Tuning an antibody Fv against a DSP1-like high mobility group protein

The surface covered by this antibody Fv was largely helical, with aromatic side chains set among charged ones and a stretch of loop near the N-terminus. It belonged to the high mobility group protein DSP1-like from Rhagoletis, possibly a single domain of it.

Target sequence: MDPIAPKRSLSAFFWFCNEERSKVKAANPEYGFGDIAKELGRKWSNVDPEVKQRYVLLAEKDKARYDREMTEFKTSGKIPTK

Starting design: VH: EVQLQESGAELMKPGASVKISCKATGYTITDYFMEWIKQRPGHSLEWIGEINFELEAAYYNEKVKGKVTFTADASSNTAYMQLSSLTSEDSAVYYCARDDGYDDYWGQGTTLTVSS VL: DIELTQSPATLSVTPGDSVSLSCRASQSVSFTLHWYQQKSHESPRLLIKYAKILASGIPSRFSGSGSGTDFTLSINSVETEDFGVYFCQQANNHPFTFGGGTKLDIK

Predicted structure:
């Protein structure tokens, strides 16, 4: 059995990107991948601190999920099955 | 089975731009973060940033803000890092690496030499 | 940025000796600290992930311990193939950072 490692948690920035990328694409239909990534970085640099704090909370919850799943994964990988 | 193959060494003049490629085989680049790391001769490793291909988003180390751009081509399963406005400080070996939470896979490194 | 301080900078040992390499973080990185080995003209090689987990294919003479701010890589009975530079890396907070390295010289 090849267990699948847990998906890495997203930072506050990447949670922001997850929610904002479609808006950036819609406002800038000519943008390629690199242009979208740069615009998201610019928007994050200017984000309101209260909005930023919401994404920090999402990131903390996701990190807790990752830590829990990773603990289970390490236990499964270390304990031999018959 | 997982491999990251970087483009070959580059010799560049100050002020130019260069694009380093990282072709993945044995997995789909959209499934993982990709890390980019710089190592100047005789120095430690320096994290440049990471990209999540599914989110079309990248986090850049503040130290490289404005110099580095990550891109990708899903059809060729290849990631790219572009460096602009090259200076001698950009002379280094550049690595791409996949972080899967349990194991790492590293490219062989691309040596960039910037000399006037 | 979280600064990682590795000590000693250089360590000279005889094969068969046991050694400990230190990595200290300027603030807590929880368990999210990794250890790499790099030999001349090679890519880094992952040794230990999440402070304590031995990477695939790494000999059991390598082990890791610590959490928060203090971390240790231990090599029991150093072999001639262990010559190289050892780096720690934190991946708890952006930007991820590496330590300055410890060079292990074999006498």
């Amino acid at each position: 059995m090849d267990p699948i490692a847990p998906k890495r948690s997203l930072s506050a920035f990447f949670w922001f990107c997850n929610e904002e990328r479609s808006k950036v694409k819609a406002a800038n239909p000519e943008y390629g991948f690199g242009d979208i990534a740069k615009e998201l970085g610019r928007k994050w640099s200017n984000v309101d601190p209260e909005v930023k704090q919401r994404y920090v909370l999402l990131a903390e919850k996701d990190k807790a999920r990752y830590d829990r799943e990773m603990t289970e994964f390490k236990t499964s990988g270390k304990i031999p099955t018959k | 089975e997982v491999q990251l193959q970087e483009s070959g060494a580059e010799l560049m003049k100050p002020g130019a731009s260069v694009k380093i490629s990282c072709k993945a085989t044995g997995y789909t680049i959209t499934d993982y973060f990709m890390e980019w790391i710089k190592q100047r001769p005789g120095h430690s490793l320096e994290w440049i940033g990471e990209i999540n291909f599914e989110l079309e988003a990248a986090y850049y180390n503040e130290k490289v803000k404005g110099k580095v751009t990550f891109t990708a081509d899903a059809s060729s399963n290849t990631a790219y890092m572009q460096l602009s406005s090259l200076t001698s400080e950009d002379s280094a070996v550049y690595y791409c690496a996949r972080d899967d939470g349990y194991d790492d896979y590293w490219g062989q490194g691309t040596t960039l030499t910037v000399s006037s | 940025d979280i600064e990682l301080t590795q000590s000693p900078a250089t360590l000279s040992v005889t094969p068969g000796d046991s050694v400990s390499l230190s990595c200290r973080a300027s603030q807590s990185v929880s368990f999210t600290l990794h250890w790499y080995q790099q030999k001349s003209h090679e890519s880094p090689r992952l040794l230990i992930k999440y402070a304590k987990i031995l990477a695939s294919g790494i000999p059991s003479r390598f082990s890791g311990s610590g959490s928060g701010t203090d971390f240790t890589l231990s090599i029991n009975s150093v072999e001639t193939e262990d010559f190289g530079v050892y780096f720690c890396q934190q991946a708890n907070n952006h930007p991820f950072t590496f330590g300055g390295g410890t060079k292990l010289d074999i006498k």

All structures were computed, and every verdict on binding came from those predicted interfaces rather than from measurement. Residues are numbered sequentially along each chain, with binder residues marked VH or VL. Each variant was built on, and compared with, the best design so far, called the incumbent.

1. As I read the prediction, VH p.Glu50Gln was a large loss for binding. In the starting design, this CDR-H2 glutamate formed a salt bridge with target Arg8 and lay against target Phe14. The variant could not be placed reliably on the target, so its contacts were unknown. Glutamine keeps the size but drops the charge, which suggested that the charge mattered here.

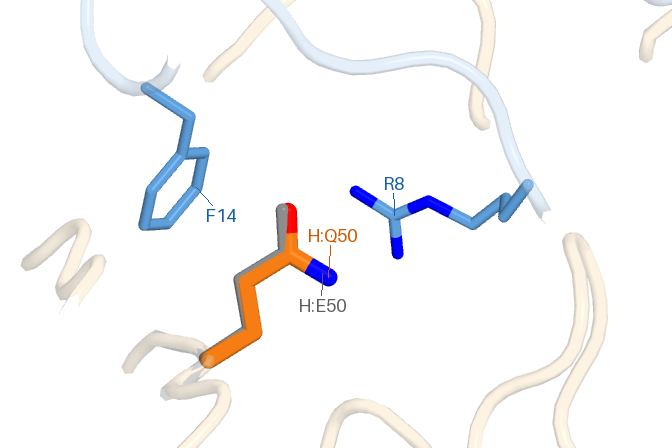
VH p.Glu50Gln, overlaid on the earlier design's pose, near target Arg8 and Phe14, with the old side chain gray, the new one orange and target residues blue. The close-ups each come from a single predicted structure, whose polar contacts are dashed; the text follows the consensus of the predictions, so the two can differ.

2. The calculation placed VH p.Tyr102Phe with VL p.Ile53Thr about level with the incumbent. Without its hydroxyl, the CDR-H3 ring still met target Phe73 and also reached Ala5 and Met70. In CDR-L2, the smaller threonine only grazed target Lys74, where isoleucine had rested. Either both positions were tolerant or the changes cancelled, and the starting design stayed.

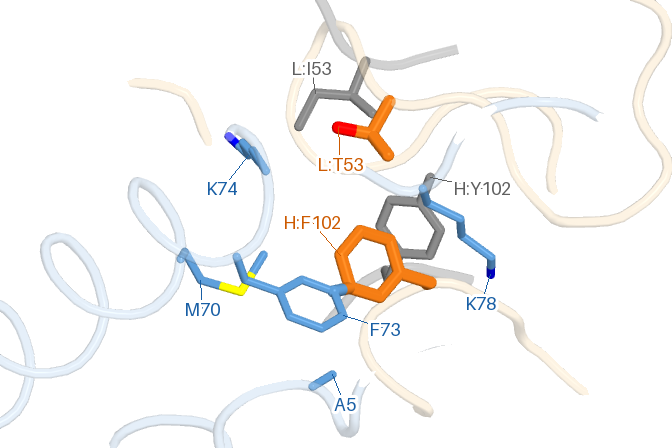
VH p.Tyr102Phe and VL p.Ile53Thr with target Ala5, Met70, Phe73, Lys74 and Lys78.

3. The model indicated that VH p.Phe33Glu with VH p.Glu54Tyr greatly weakened the interface. VH Phe33 in CDR-H1 had nestled against target Arg8, Leu10 and Phe14, while VH Glu54 in CDR-H2 had only skirted target Arg21. No dependable pose emerged. Putting a charge in place of a ring on a greasy patch was the likelier culprit, though the mutations were not separated.

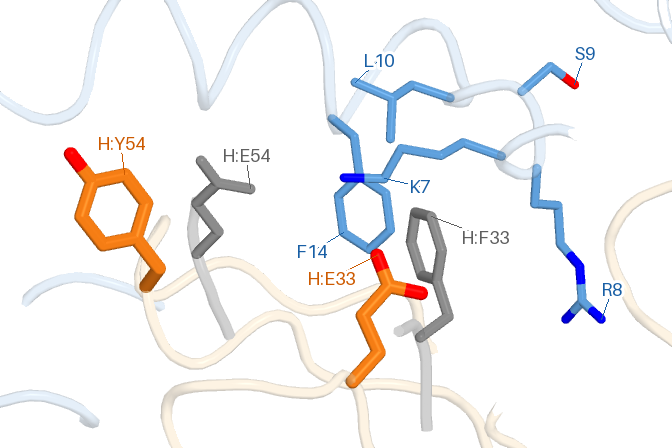
VH p.Phe33Glu and VH p.Glu54Tyr with target Lys7, Arg8, Ser9, Leu10 and Phe14.

4. With VH p.Leu55Val and VH p.Gly101Ser, predicted engagement of the target waned. The shorter CDR-H2 valine kept target Phe14 and Asn18 but traded Leu10 for Cys17. In CDR-H3, where glycine had no lasting contact, serine touched target Ala5 and hydrogen-bonded to the Pro6 backbone. Poorer filling by valine or lost glycine flexibility might have outweighed these additions.

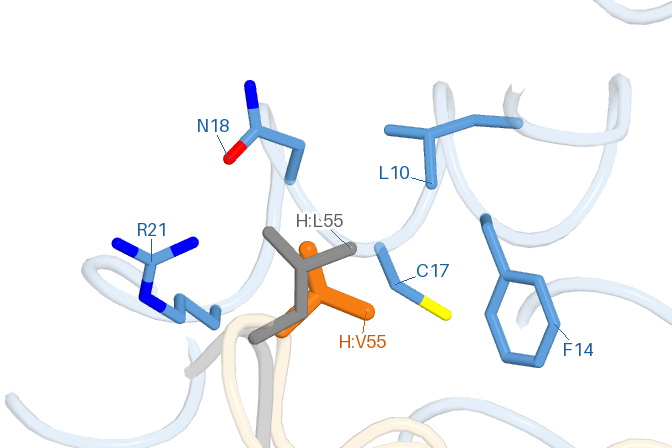
VH p.Leu55Val with target Leu10, Phe14, Cys17, Asn18 and Arg21.

5. On this prediction, VL p.Thr32Tyr made binding stronger. The CDR-L1 threonine had hardly reached target Lys63, whereas tyrosine lay against Lys63, Tyr66 and Asp67 and hydrogen-bonded to Asp67. Nearby, VL Tyr50 shifted its packing from target Tyr66 to Lys74. A long ring with a polar tip apparently suited this partly aromatic, partly charged helix face. The variant became the incumbent.

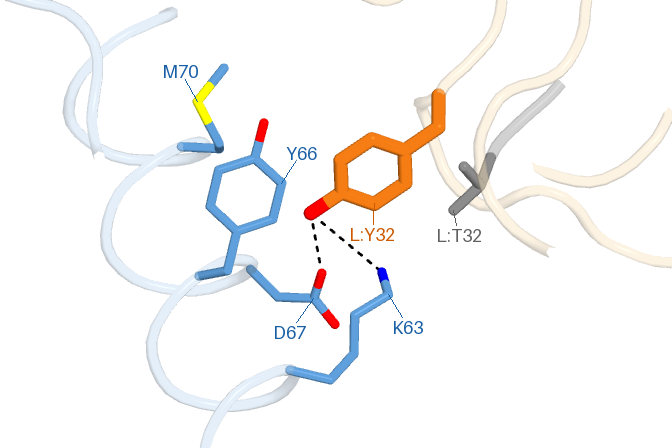
VL p.Thr32Tyr with target Lys63, Tyr66, Asp67 and Met70.

6. To my eye, VH p.Asn52Asp was a predicted loss for binding. The CDR-H2 asparagine had sat against target Phe14, but aspartate only brushed that ring and Leu10. The two side chains have nearly the same shape, so the likely cost was holding a charge beside a nonpolar surface.

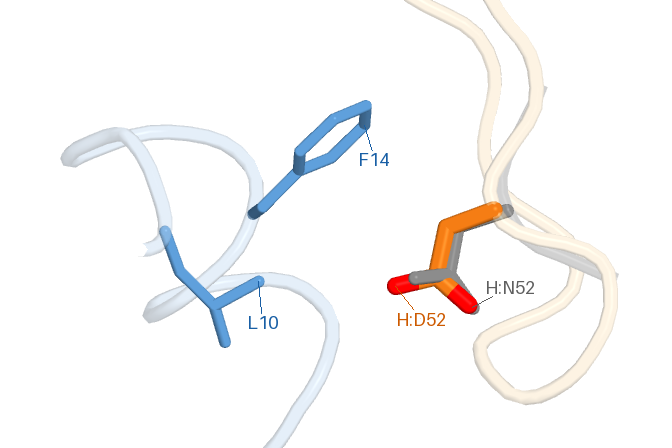
VH p.Asn52Asp with target Leu10 and Phe14.

7. VH p.Glu35Thr with VH p.Tyr59Phe was computed to rank alongside the incumbent, which stayed. Threonine in CDR-H1 gave up a salt bridge to target Arg8, while the CDR-H2 ring at VH 59 kept its hold on target Phe13 and Phe14. VH Tyr102 also left target Phe73, and VL Tyr50 left Lys74. The Arg8 bridge from VH Glu35 therefore seemed more dispensable than that from VH Glu50, unless the second mutation compensated.

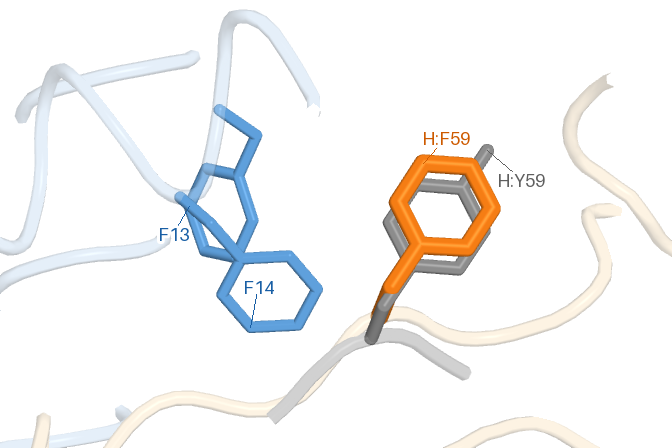
VH p.Tyr59Phe with target Phe13 and Phe14.

8. According to the model, VH p.Thr30Leu with VL p.His94Tyr strengthened the interface. Neither residue at VH 30, in CDR-H1, held a consistent target contact. In CDR-L3, histidine had skimmed target Arg8, Ser11 and Phe14, whereas the longer tyrosine settled on Ser11 and hydrogen-bonded to it. VL Phe31 gained target Asp67, while VL Tyr50 lost Lys74 and VL Phe96 lost Arg8. Tyrosine offered the more visible explanation, but neither mutation was tested alone. Both were carried forward.

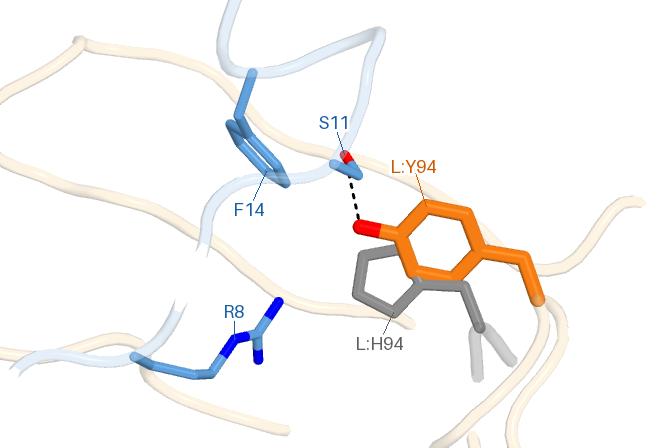
VL p.His94Tyr with target Arg8, Ser11 and Phe14.

9. In the VH p.Ala57Met variant, modelled engagement fell sharply. The small CDR-H2 alanine had fitted against target Phe13, Phe14 and Cys17. Methionine kept the last two and reached Leu40, and VL Phe96 regained target Arg8, but the neighbours suffered. VH Glu50 lost target Phe14, VH Glu54 lost its backbone hydrogen bond with Arg21, and VH Glu56 lost Ile36. The extra bulk probably levered the loop out of position.

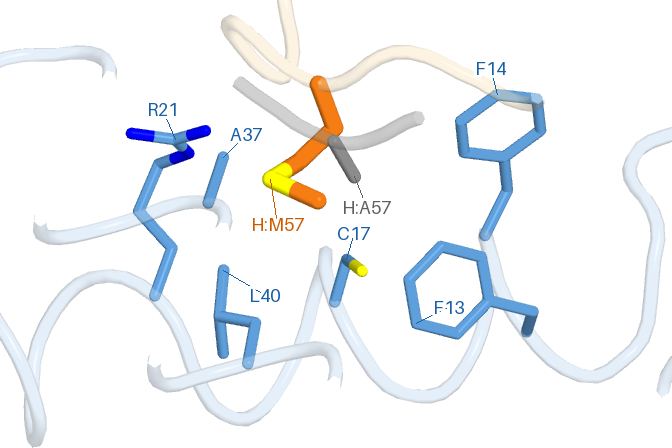
VH p.Ala57Met with target Phe13, Phe14, Cys17, Arg21, Ala37 and Leu40.

10. VH p.Tyr32Phe with VH p.Leu55Met was expected to make binding weaker. VH 32, in CDR-H1, had no regular target contact before or after, and methionine met the same target Leu10, Phe14 and Asn18 as leucine had. VL Lys52 and VL Ile53 even gained target Lys74 and Phe73, respectively. The contacts did not explain the decline.

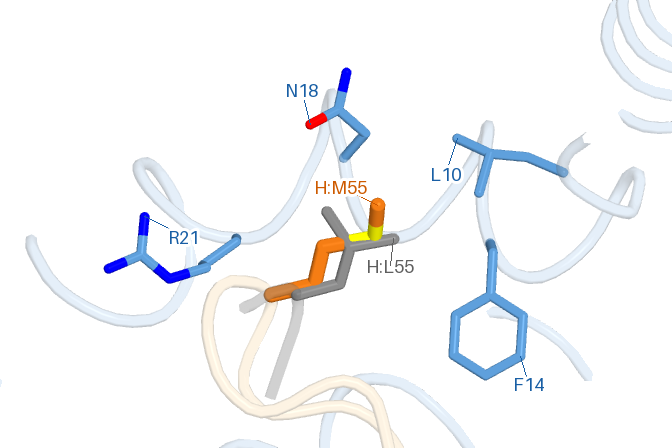
VH p.Leu55Met with target Leu10, Phe14, Asn18 and Arg21.

11. I took VL p.Asn92Ile to be a non-event for predicted binding. Isoleucine could not keep the CDR-L3 asparagine's hydrogen bond to target Lys63 and scarcely touched it. Elsewhere, VH Tyr102 gained target Met70 and VL Tyr32 lost Tyr66. A bond to a flexible lysine may be worth little when water can replace it. The incumbent stood.

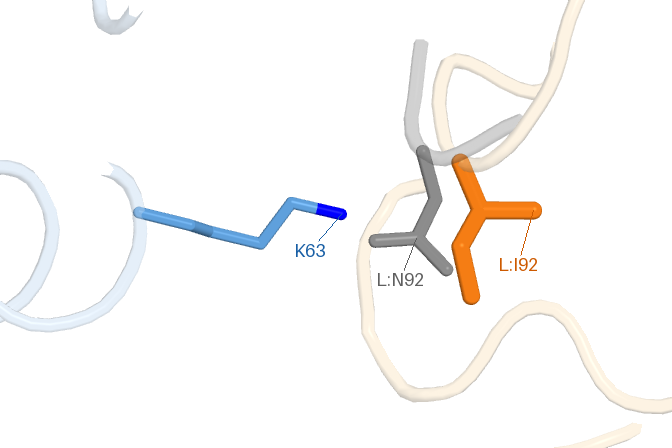
VL p.Asn92Ile with target Lys63.

12. The prediction put VH p.Tyr27His with VH p.Gly101Leu below the incumbent. VH 27, in CDR-H1, stayed out of steady contact, while leucine pressed on target Ala5 and Met70, which glycine had only grazed. VL Tyr94 switched its hydrogen bond from target Ser11 to Arg8. VL Tyr50 and VL Phe96 gained packing, but VH Phe53 lost target Phe33 and VL Phe31 lost Asp67. As with serine, a side chain at VH 101 may have disturbed the fit, though each came with another mutation.

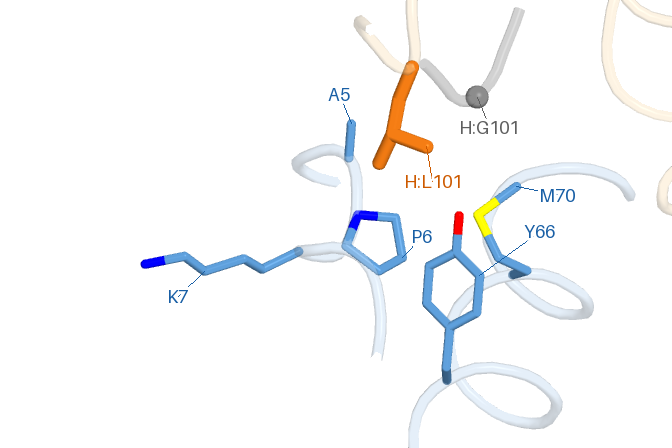
VH p.Gly101Leu with target Ala5, Pro6, Lys7, Tyr66 and Met70.

13. In the model, VH p.Glu50Gln with VH p.Glu56Trp severely weakened the interface. Glutamine made no salt bridge and only faint contact with target Arg8 and Phe14. VH Glu56, in CDR-H2, had bridged to target Arg21 and Lys25, lain against Phe33 and Ile36, and shared a backbone hydrogen bond with Ala37. Tryptophan merely rested on Arg21 and Phe33. VH Phe33 also lost target Leu10 and Phe14, and VH Glu35 lost Arg8. Because VH p.Glu50Gln had been so damaging alone, the tryptophan's share remained unknown.

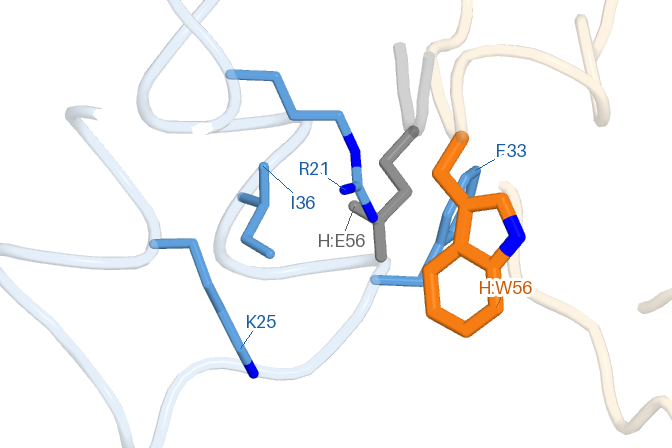
VH p.Glu56Trp with target Arg21, Lys25, Phe33 and Ile36.

14. For VH p.Phe33Glu with VH p.Asn52Val, computed engagement dropped steeply. Both original residues had touched target Phe14, with the ring also covering Arg8 and Leu10, and the variant found no convincing pose. This repeated what happened in variant 3 with a different partner, adding to the suspicion against glutamate at VH 33.

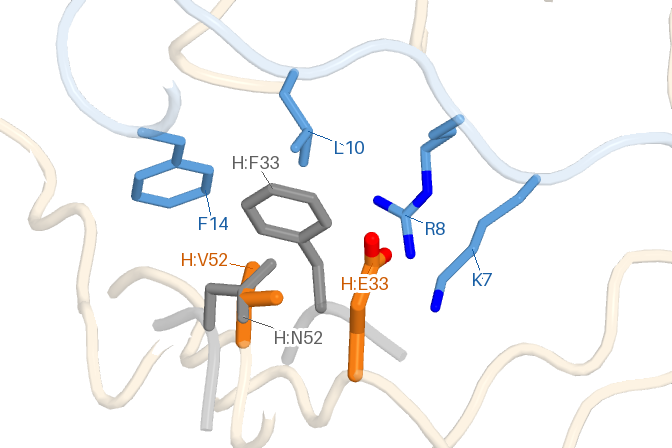
VH p.Phe33Glu and VH p.Asn52Val with target Lys7, Arg8, Leu10 and Phe14.

15. By this prediction, VH p.Glu54Lys with VH p.Tyr102Ser made binding stronger. Lysine kept the backbone hydrogen bond with target Arg21 despite the reversed charge, and serine gave up the tyrosine's contact with target Phe73. VL Ile53 now met Phe73, and VL Tyr50 gained a backbone hydrogen bond with target Lys74, while VL Phe31 lost Asp67 and VL Tyr94 lost its bond to Ser11. Removing the ring perhaps let CDR-L2 settle closer, but the mutated residues' own contacts did not explain the gain. Both mutations entered the incumbent.

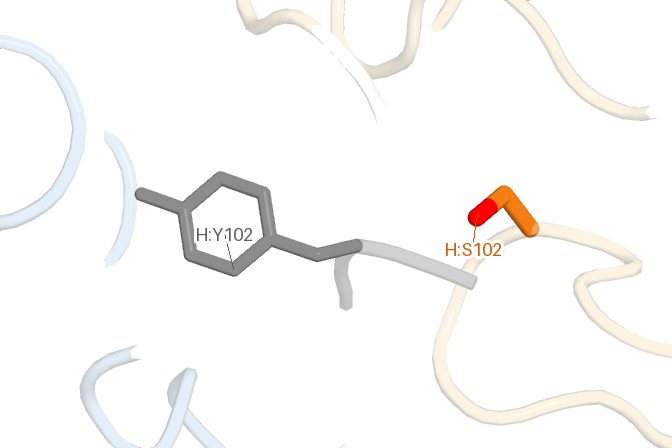
VH p.Tyr102Ser, with the old binder overlaid on the new pose and no target residue near enough to draw.

16. The way I saw it, VH p.Lys54Asp with VH p.Leu55Val was a large predicted loss. Aspartate lost the backbone hydrogen bond with target Arg21, and valine again added Cys17 to Phe14 and Asn18. VH Glu56 lost its backbone bond with target Ala37, and VH Tyr59 lost Phe13. CDR-H2 seemed to have shifted, though neither mutation could be blamed alone.

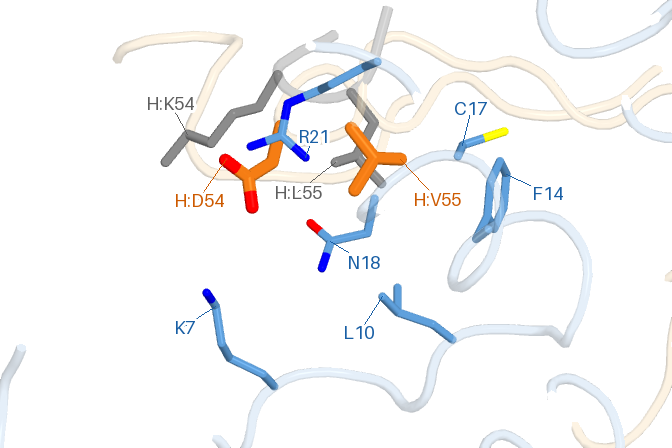
VH p.Leu55Val and VH p.Lys54Asp with target Lys7, Leu10, Phe14, Cys17, Asn18 and Arg21.

The best design overall was variant 15, carrying VH p.Thr30Leu, p.Glu54Lys and p.Tyr102Ser with VL p.Thr32Tyr and p.His94Tyr. It was predicted to bind far better than the start, through a confidently modelled interface.

Final design: VH: EVQLQESGAELMKPGASVKISCKATGYTILDYFMEWIKQRPGHSLEWIGEINFKLEAAYYNEKVKGKVTFTADASSNTAYMQLSSLTSEDSAVYYCARDDGSDDYWGQGTTLTVSS VL: DIELTQSPATLSVTPGDSVSLSCRASQSVSFYLHWYQQKSHESPRLLIKYAKILASGIPSRFSGSGSGTDFTLSINSVETEDFGVYFCQQANNYPFTFGGGTKLDIK

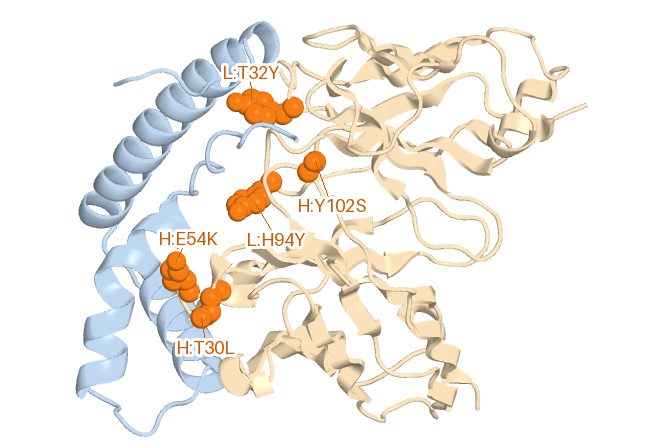
The final complex, with the target pale blue, the binder pale orange and side chains that differ from the start as orange spheres.

The predictions favored acidic partners for the target's basic residues: VH Glu50 above all at Arg8, supported by VH Asp99 and the apparently more expendable VH Glu35. VH Glu56 paired with target Arg21 and Lys25, though it was never tested alone. Around target Phe13, Phe14 and Cys17, they favored a close, uncharged fit, with aromatics at VH 33 and 59, neutral asparagine at VH 52, leucine at VH 55 and small alanine at VH 57.

On the helix bearing target Lys63, Tyr66 and Asp67, the clearest predicted gain came from tyrosine at VL 32, offering both a ring and a hydrogen bond. Tyrosine at VL 94, against target Ser11, was favored as part of a pair, while VL 92 and VH 102 looked permissive. The predictions argued against neutralizing VH 50, adding bulk at VH 57 or placing an acid at VH 52, and, on evidence from paired mutations only, against an acid at VH 33 or replacing VH Leu55 or VH Gly101.